Biochemist: The target is small ribosomal subunit protein bS20 from Rickettsia bellii.

Target sequence: MANHSSAKKAARQTVKKTLVNKRRASAIKTFVKKVLHEINQGNKEEANSALVIAQSKIMQGVKKNIIKLNTASRKISKLSKKIKTMN

Starting minibinder: DEEEEVEEEMDKVAKKALAKAGYELLKGPFMLLEDDNTYEINNLVVIDKNGEVKEFDADNATATFDKKTKTLTLTLKDGDETKILTATLNQ

Here is the predicted structure of the unmutated complex.
């Protein structure tokens, strides 16, 4: 019936969302690591460029409930502080 | 490629550690590198031994992962109780 059909649709959408969210989660991890790498290498401009991208990916994750806003804001702030304290 | 393999290994070990402690994993964890081998835990949702849903995030959970030994340690603050869960990928 309609509820049964809606349950099947919800199940298919859950699987599809999971795959897309895996790619979003991977992108967040990738760019956070890149920011940390560039900081470790002393590359302040590259770290800033990577942070802009990481922030975009993190905020997309907030929108998709991969990470909570409060946690995302603190992560972005921590990374920004690390870059500001580079020579 | 190597970094993606480490992420998958961490996820498997985290599931193993949670299962050993009697948790049923519903969501996550989403682990972000914080410093060296330390990871922030995000969006971890489990069912505990009492059937209660528990949520953990960076405010009440953290992890360390030793890439050499493939050992994950989860530290979970559940109210006033701190639980330390440890598992190794190949054990």
């Amino acid at each position: 019936m309609a509820n049964h059909s809606s349950a099947k649709k919800a199940a298919r959408q859950t699987v599809k969302k999971t795959l897309v969210n895996k790619r979003r989660a991977s992108a967040i991890k990738t760019f956070v690591k890149k920011v940390l790498h560039e900081i470790n290498q002393g590359n302040k401009e590259e770290a800033n460029s990577a942070l802009v991208i990481a922030q975009s990916k993190i905020m997309q994750g907030v929108k998709k409930n991969i990470i909570k806003l409060n946690t995302a804001s603190r992560k972005i702030s921590k990374l920004s502080k690390k870059i500001k304290t580079m020579n | 490629d190597e970094e993606e393999e480490v992420e998958e290994e961490m996820d498997k070990v985290a599931k193993k550690a949670l299962a050993k402690a009697g948790y049923e994993l519903l969501k996550g964890p989403f682990m972000l590198l914080e410093d060296d081998n330390t990871y922030e835990i995000n969006n971890l949702v489990v069912i505990d031994k009492n059937g209660e849903v528990k949520e953990f995030d960076a405010d009440n959970a953290t992890a360390t992962f030793d890439k050499k030994t493939k050992t994950l340690t989860l530290t979970l603050k559940d109210g006033d109780e701190t639980k330390i869960l440890t598992a190794t990928l190949n054990q």

Structural biologist: All structures here, and all verdicts on whether binding rises, falls or holds, are computed rather than measured.

Biochemist: What does the binder's L33M/N42M pair of swaps do to the interaction?

Structural biologist: It is predicted to tighten it greatly. On strand 2, M33 keeps leucine's contact with target L36 and backbone hydrogen bond to target K75, and also reaches target K33. On strand 3, M42 touches target T71 and K75 as well as the original I67. Long, flexible side chains plausibly cover more surface, though neither swap can be credited alone. This becomes the template, the design we build on.

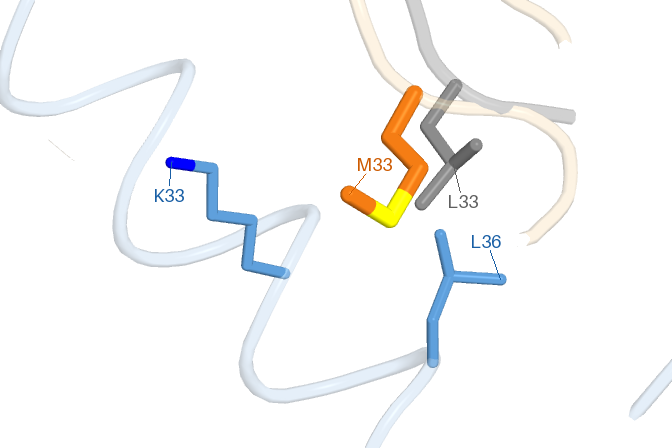
L33M beside target K33 and L36, with the old side chain gray, the new one orange and target residues blue. Each close-up shows one of several predicted models, with close polar atoms joined by dashes; the text goes by what most predictions agree on, which may be fewer bonds.

Biochemist: How would you rate E7L/M33F?

Structural biologist: It is predicted to be very harmful. On helix 1, L7 still touches target K29 but cannot keep glutamate's salt bridge to target K33. F33 retains target L36 while losing the K33 contact and the hydrogen bond to K75.

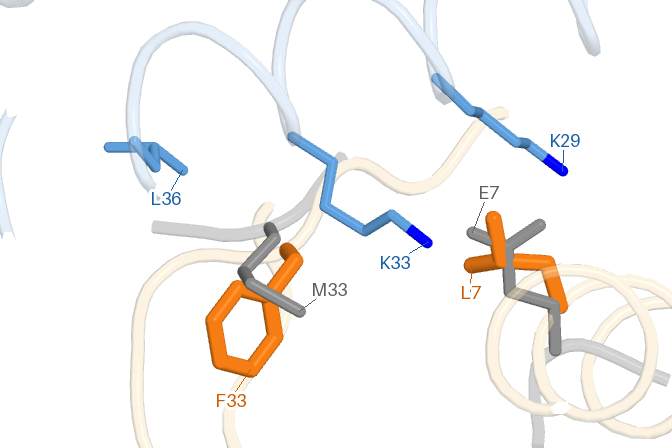
M33F and E7L with target K29, K33 and L36.

Biochemist: Is L32F/D59L likely to strengthen binding?

Structural biologist: No, it is predicted to weaken it sharply. On strand 2, F32 trades target K75 for I67, and the binder's nearby F30 loses several contacts, perhaps through crowding. In a loop, L59 rests against target R74 without aspartate's salt bridge.

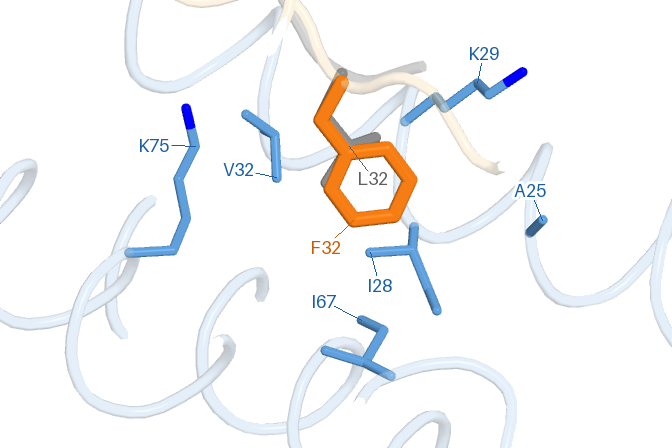
L32F among target I28, K29, I67 and K75.

Biochemist: In deciding what to keep, should we expect E7D to bind worse than the template?

Structural biologist: No, it is expected to bind better, and becomes the template. Aspartate keeps the salt bridge to target K33 but no longer lies against target K29 and K33. I infer that charge matters more here than packing.

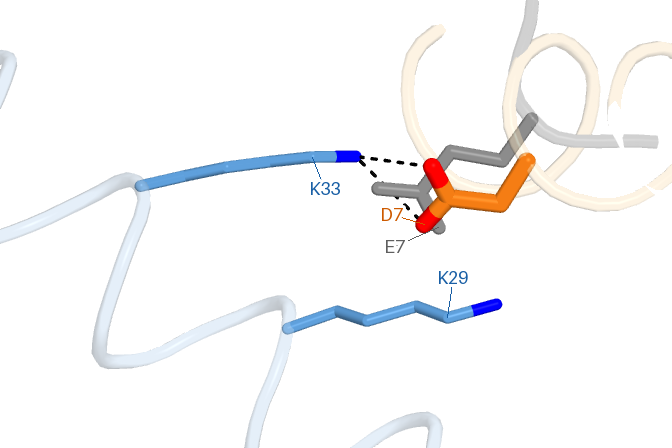
E7D beside target K29 and K33.

Biochemist: Predict the consequence of E40D for target engagement.

Structural biologist: Little or no change is predicted, so the template stays. Either acid on strand 3 pairs with target K75 and K78. Binder E34 gains salt bridges to target K75, K78 and K82, without evident benefit.

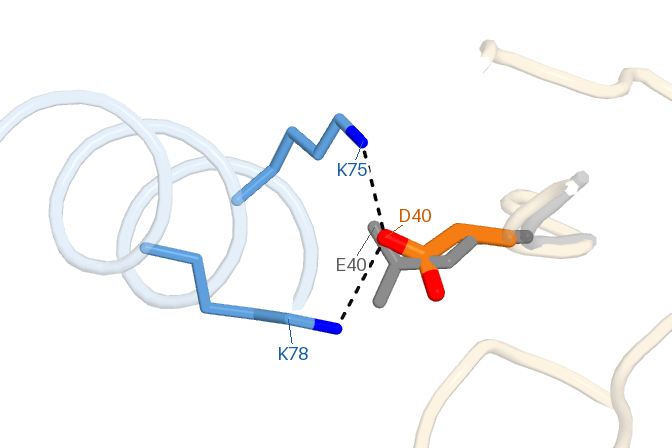
E40D with target K75 and K78.

Biochemist: Would one expect D11H to bind less well than the template?

Structural biologist: Yes, weaker binding is predicted. D11 on helix 1 forms a salt bridge with target K29, whereas histidine, usually uncharged, finds no lasting partner.

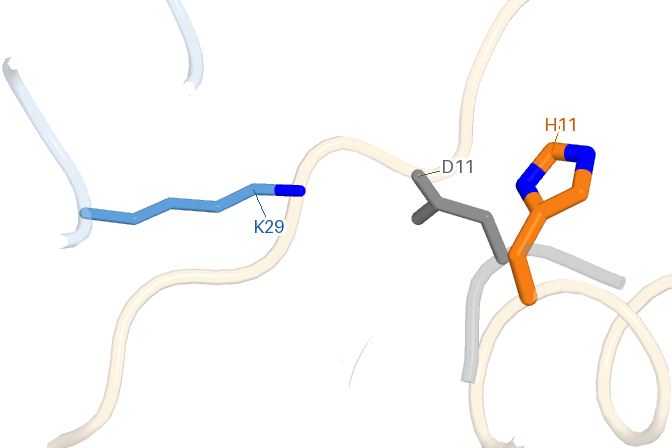
D11H near target K29.

Biochemist: What does D7E/D57N do to the interaction?

Structural biologist: It loosens it, by prediction. E7 again lies against target K29 and still pairs with target K33, while loop residue 57 only grazes target T71 either way. Undoing the earlier shortening may explain this, though the lost charge at 57 could contribute.

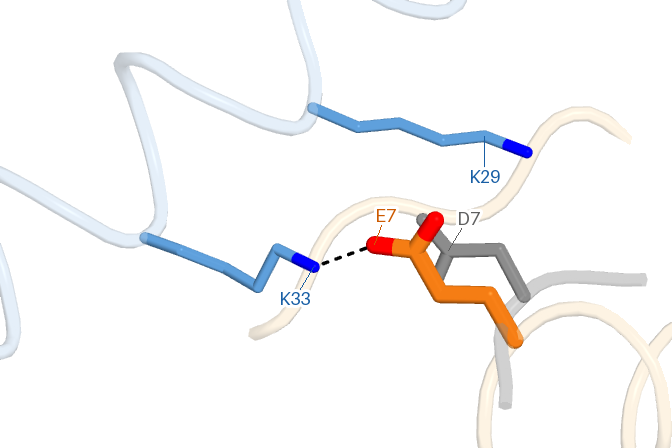
D7E beside target K29 and K33.

Biochemist: Rate E3P/M31E as a modification.

Structural biologist: Very harmful, as modelled. Proline removes the salt bridge from helix position 3 to target K33. E31 on strand 2 pairs with target K29, which methionine only brushed. The binder shifts, its D7 switching from target K33 to K29 and its D11 losing K29, so the new salt bridge comes at the expense of established ones.

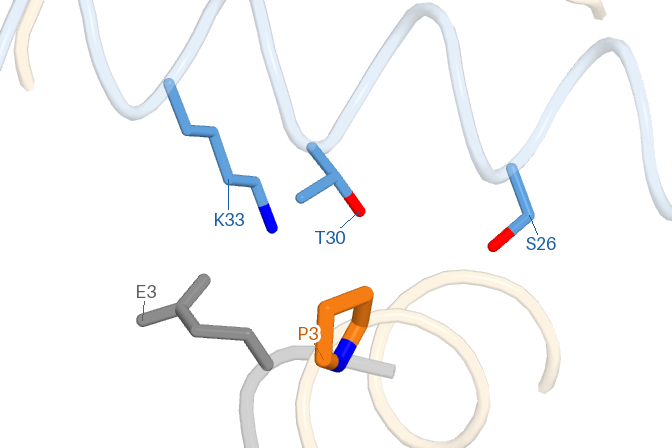
E3P with target S26, T30 and K33.

Biochemist: Is V53S/A58T likely to strengthen binding?

Structural biologist: No, the prediction is neutral, and the template stands. Position 53 on strand 4 makes no consistent contact either way. In the loop, alanine only skims target T71, whereas T58 settles against it and hydrogen-bonds to target R74. Added contacts need not improve a design.

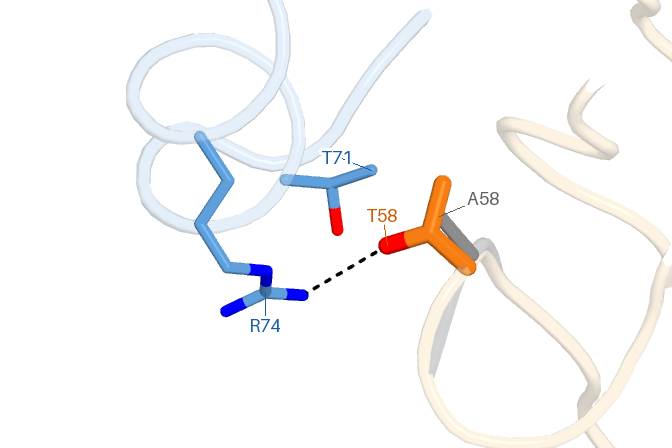
A58T beside target T71 and R74.

Biochemist: Should the F30D/E40I variant bind worse than the template?

Structural biologist: Yes, far worse in the prediction, and the binder moves. F30 on strand 2 nestles among target A25, I28, K29, I66 and I67, while aspartate offers just a salt bridge to K29. I40 gives up the bridges to target K75 and K78. Both swaps look mismatched, putting charge against a mostly hydrophobic patch and a hydrocarbon beside lysines.

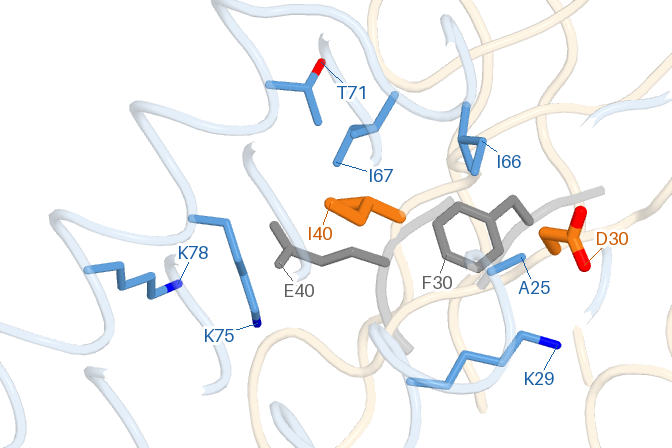
F30D and E40I with target A25, K29, I66, I67, K75 and K78.

Biochemist: What do you predict for engagement with D1S/E40D?

Structural biologist: Stronger engagement is predicted, and both swaps enter the template. D40 keeps its bridges to target K75 and K78, and binder E34 again gains target K75, K78 and K82. Yet E40D alone was neutral, which points to D1S or the combination. Residue 1 has no stable target contact before or after, so the contacts leave the gain unexplained.

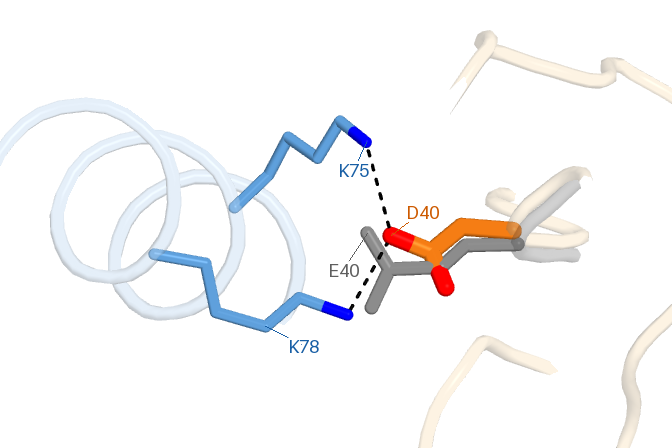
E40D beside target K75 and K78.

Biochemist: Would you anticipate L26D/M31Q binding less well?

Structural biologist: Yes, it is predicted to bind less well. Position 26 on strand 1 holds no target contact in either form, and position 31 still just skims target K29. Binder D11 loses its bridge to that lysine, suggesting an indirect effect.

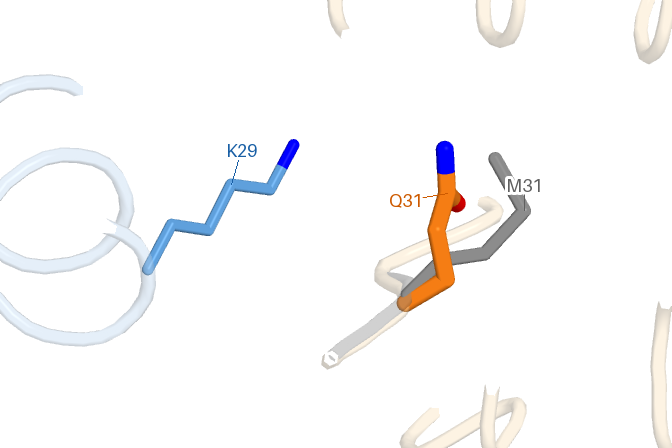
M31Q near target K29.

Biochemist: Tell me what M33D/D40Y does to the interaction.

Structural biologist: The modelled interaction loosens greatly. D33 keeps the backbone hydrogen bond but loses target L36, a poor partner for an acid. Y40 lies against target T71, K75 and K78 and hydrogen-bonds to the T71 backbone, but forfeits aspartate's salt bridges. Binder D11, K27 and F30 also lose contacts, and gains elsewhere apparently do not compensate.

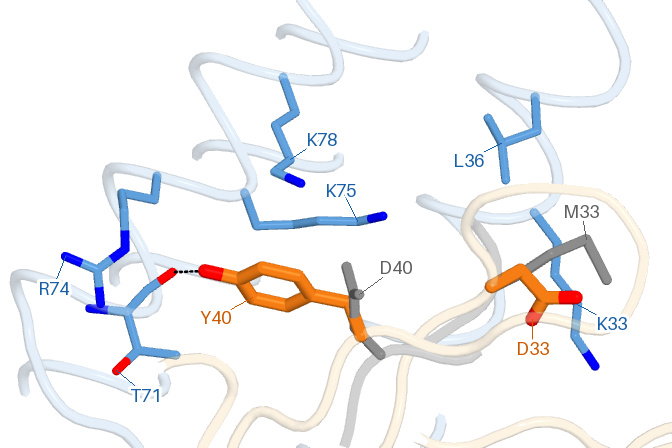
M33D and D40Y among target K33, L36, T71, K75 and K78.

Biochemist: How does the round with M31W/M33E rate?

Structural biologist: Very harmful, according to the prediction. Despite its bulk, W31 hardly meets target K29, just like methionine. E33 loses target L36, as aspartate did, and binder D11 loses target K29. That suggests position 33 needs a nonpolar side chain, although neither acid is tried alone.

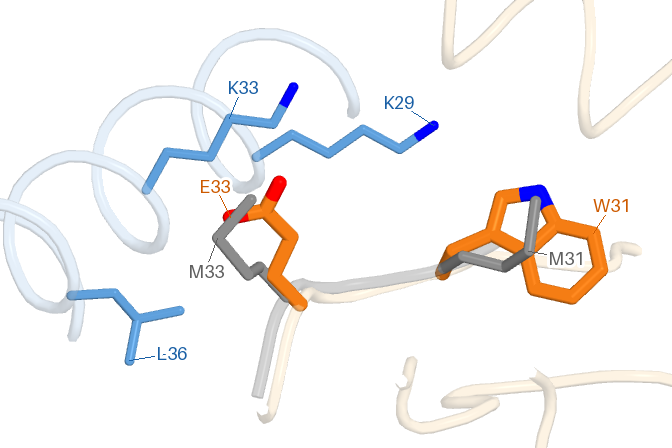
M33E and M31W with target K29, K33 and L36.

Biochemist: Is E3I/E24D likely to improve binding?

Structural biologist: No, much weaker binding is predicted. E3 holds target K33 through a salt bridge and a backbone hydrogen bond, and isoleucine keeps neither. Position 24 on strand 1 has no persistent contact with either acid, making position 3 the likelier cause.

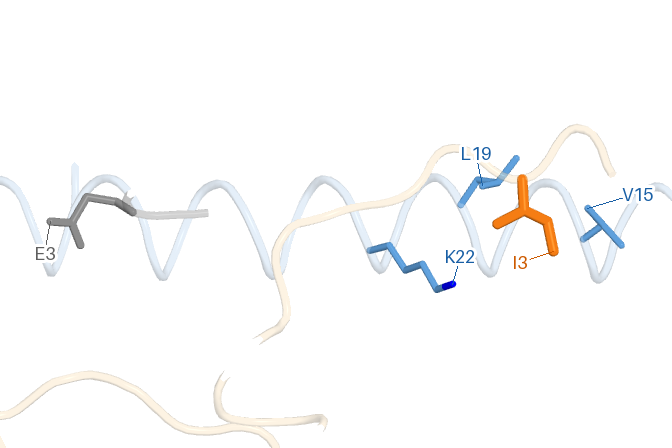
E3I, with the old binder laid onto the new pose, and target V15, L19 and K22.

Biochemist: Should D7Q/K27L bind worse than the template?

Structural biologist: Yes, it is expected to. Neutral Q7 touches target K29 instead of pairing with target K33. On strand 1, L27 loses lysine's hydrogen bond to the backbone of target N65 and merely brushes target V15 and V20. Either loss could matter.

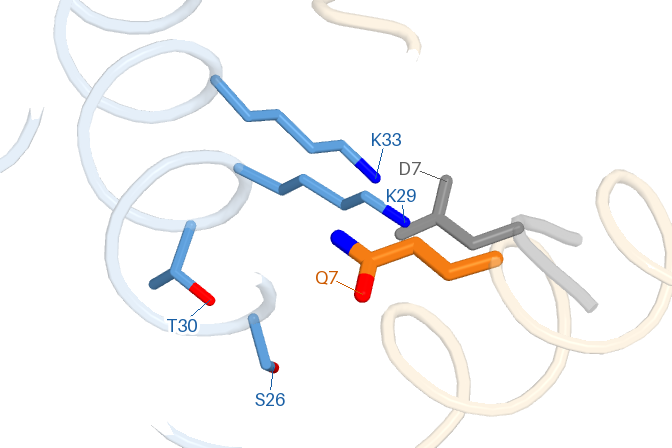
D7Q with target S26, K29, T30 and K33.

Biochemist: Which design comes out best overall?

Structural biologist: The one carrying D1S/E7D/L33M/E40D/N42M. It is predicted to bind far better than the start, with a confidently modelled interface.

Final sequence: SEEEEVDEEMDKVAKKALAKAGYELLKGPFMLMEDDNTYDIMNLVVIDKNGEVKEFDADNATATFDKKTKTLTLTLKDGDETKILTATLNQ

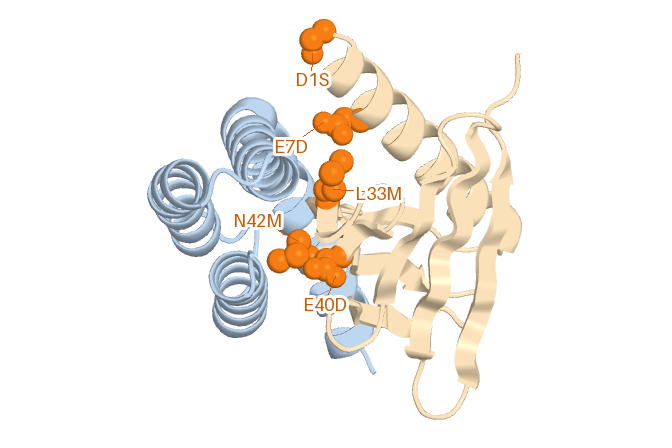
The whole final complex, with the target pale blue, the binder pale orange and side chains that differ from the start as orange spheres.

Biochemist: So what does this target want from a binder?

Structural biologist: The predictions favor a hydrophobic center ringed by acids. Binder F30 and L32 cover the patch around target I28, M33 reaches target L36, and M42 spans target I67, T71 and K75.

Around them, binder E3 and D7 pair with target K33, the shorter acid being preferred at 7, and D11 pairs with target K29. Binder E34, D35 and D40 meet the target's cluster of K75, K78 and K82, while E55 and D59 pair with target K68 and R74. Polar K27 and N43 on the binder hydrogen-bond to the target backbone at N65 and I66.

The predictions argue against removing the acids at binder positions 3, 7, 11, 40 or 59, putting acids at 30 or 33, or placing phenylalanine at 32 or 33. Most of those warnings come from paired swaps, so the blame on any one position is an inference.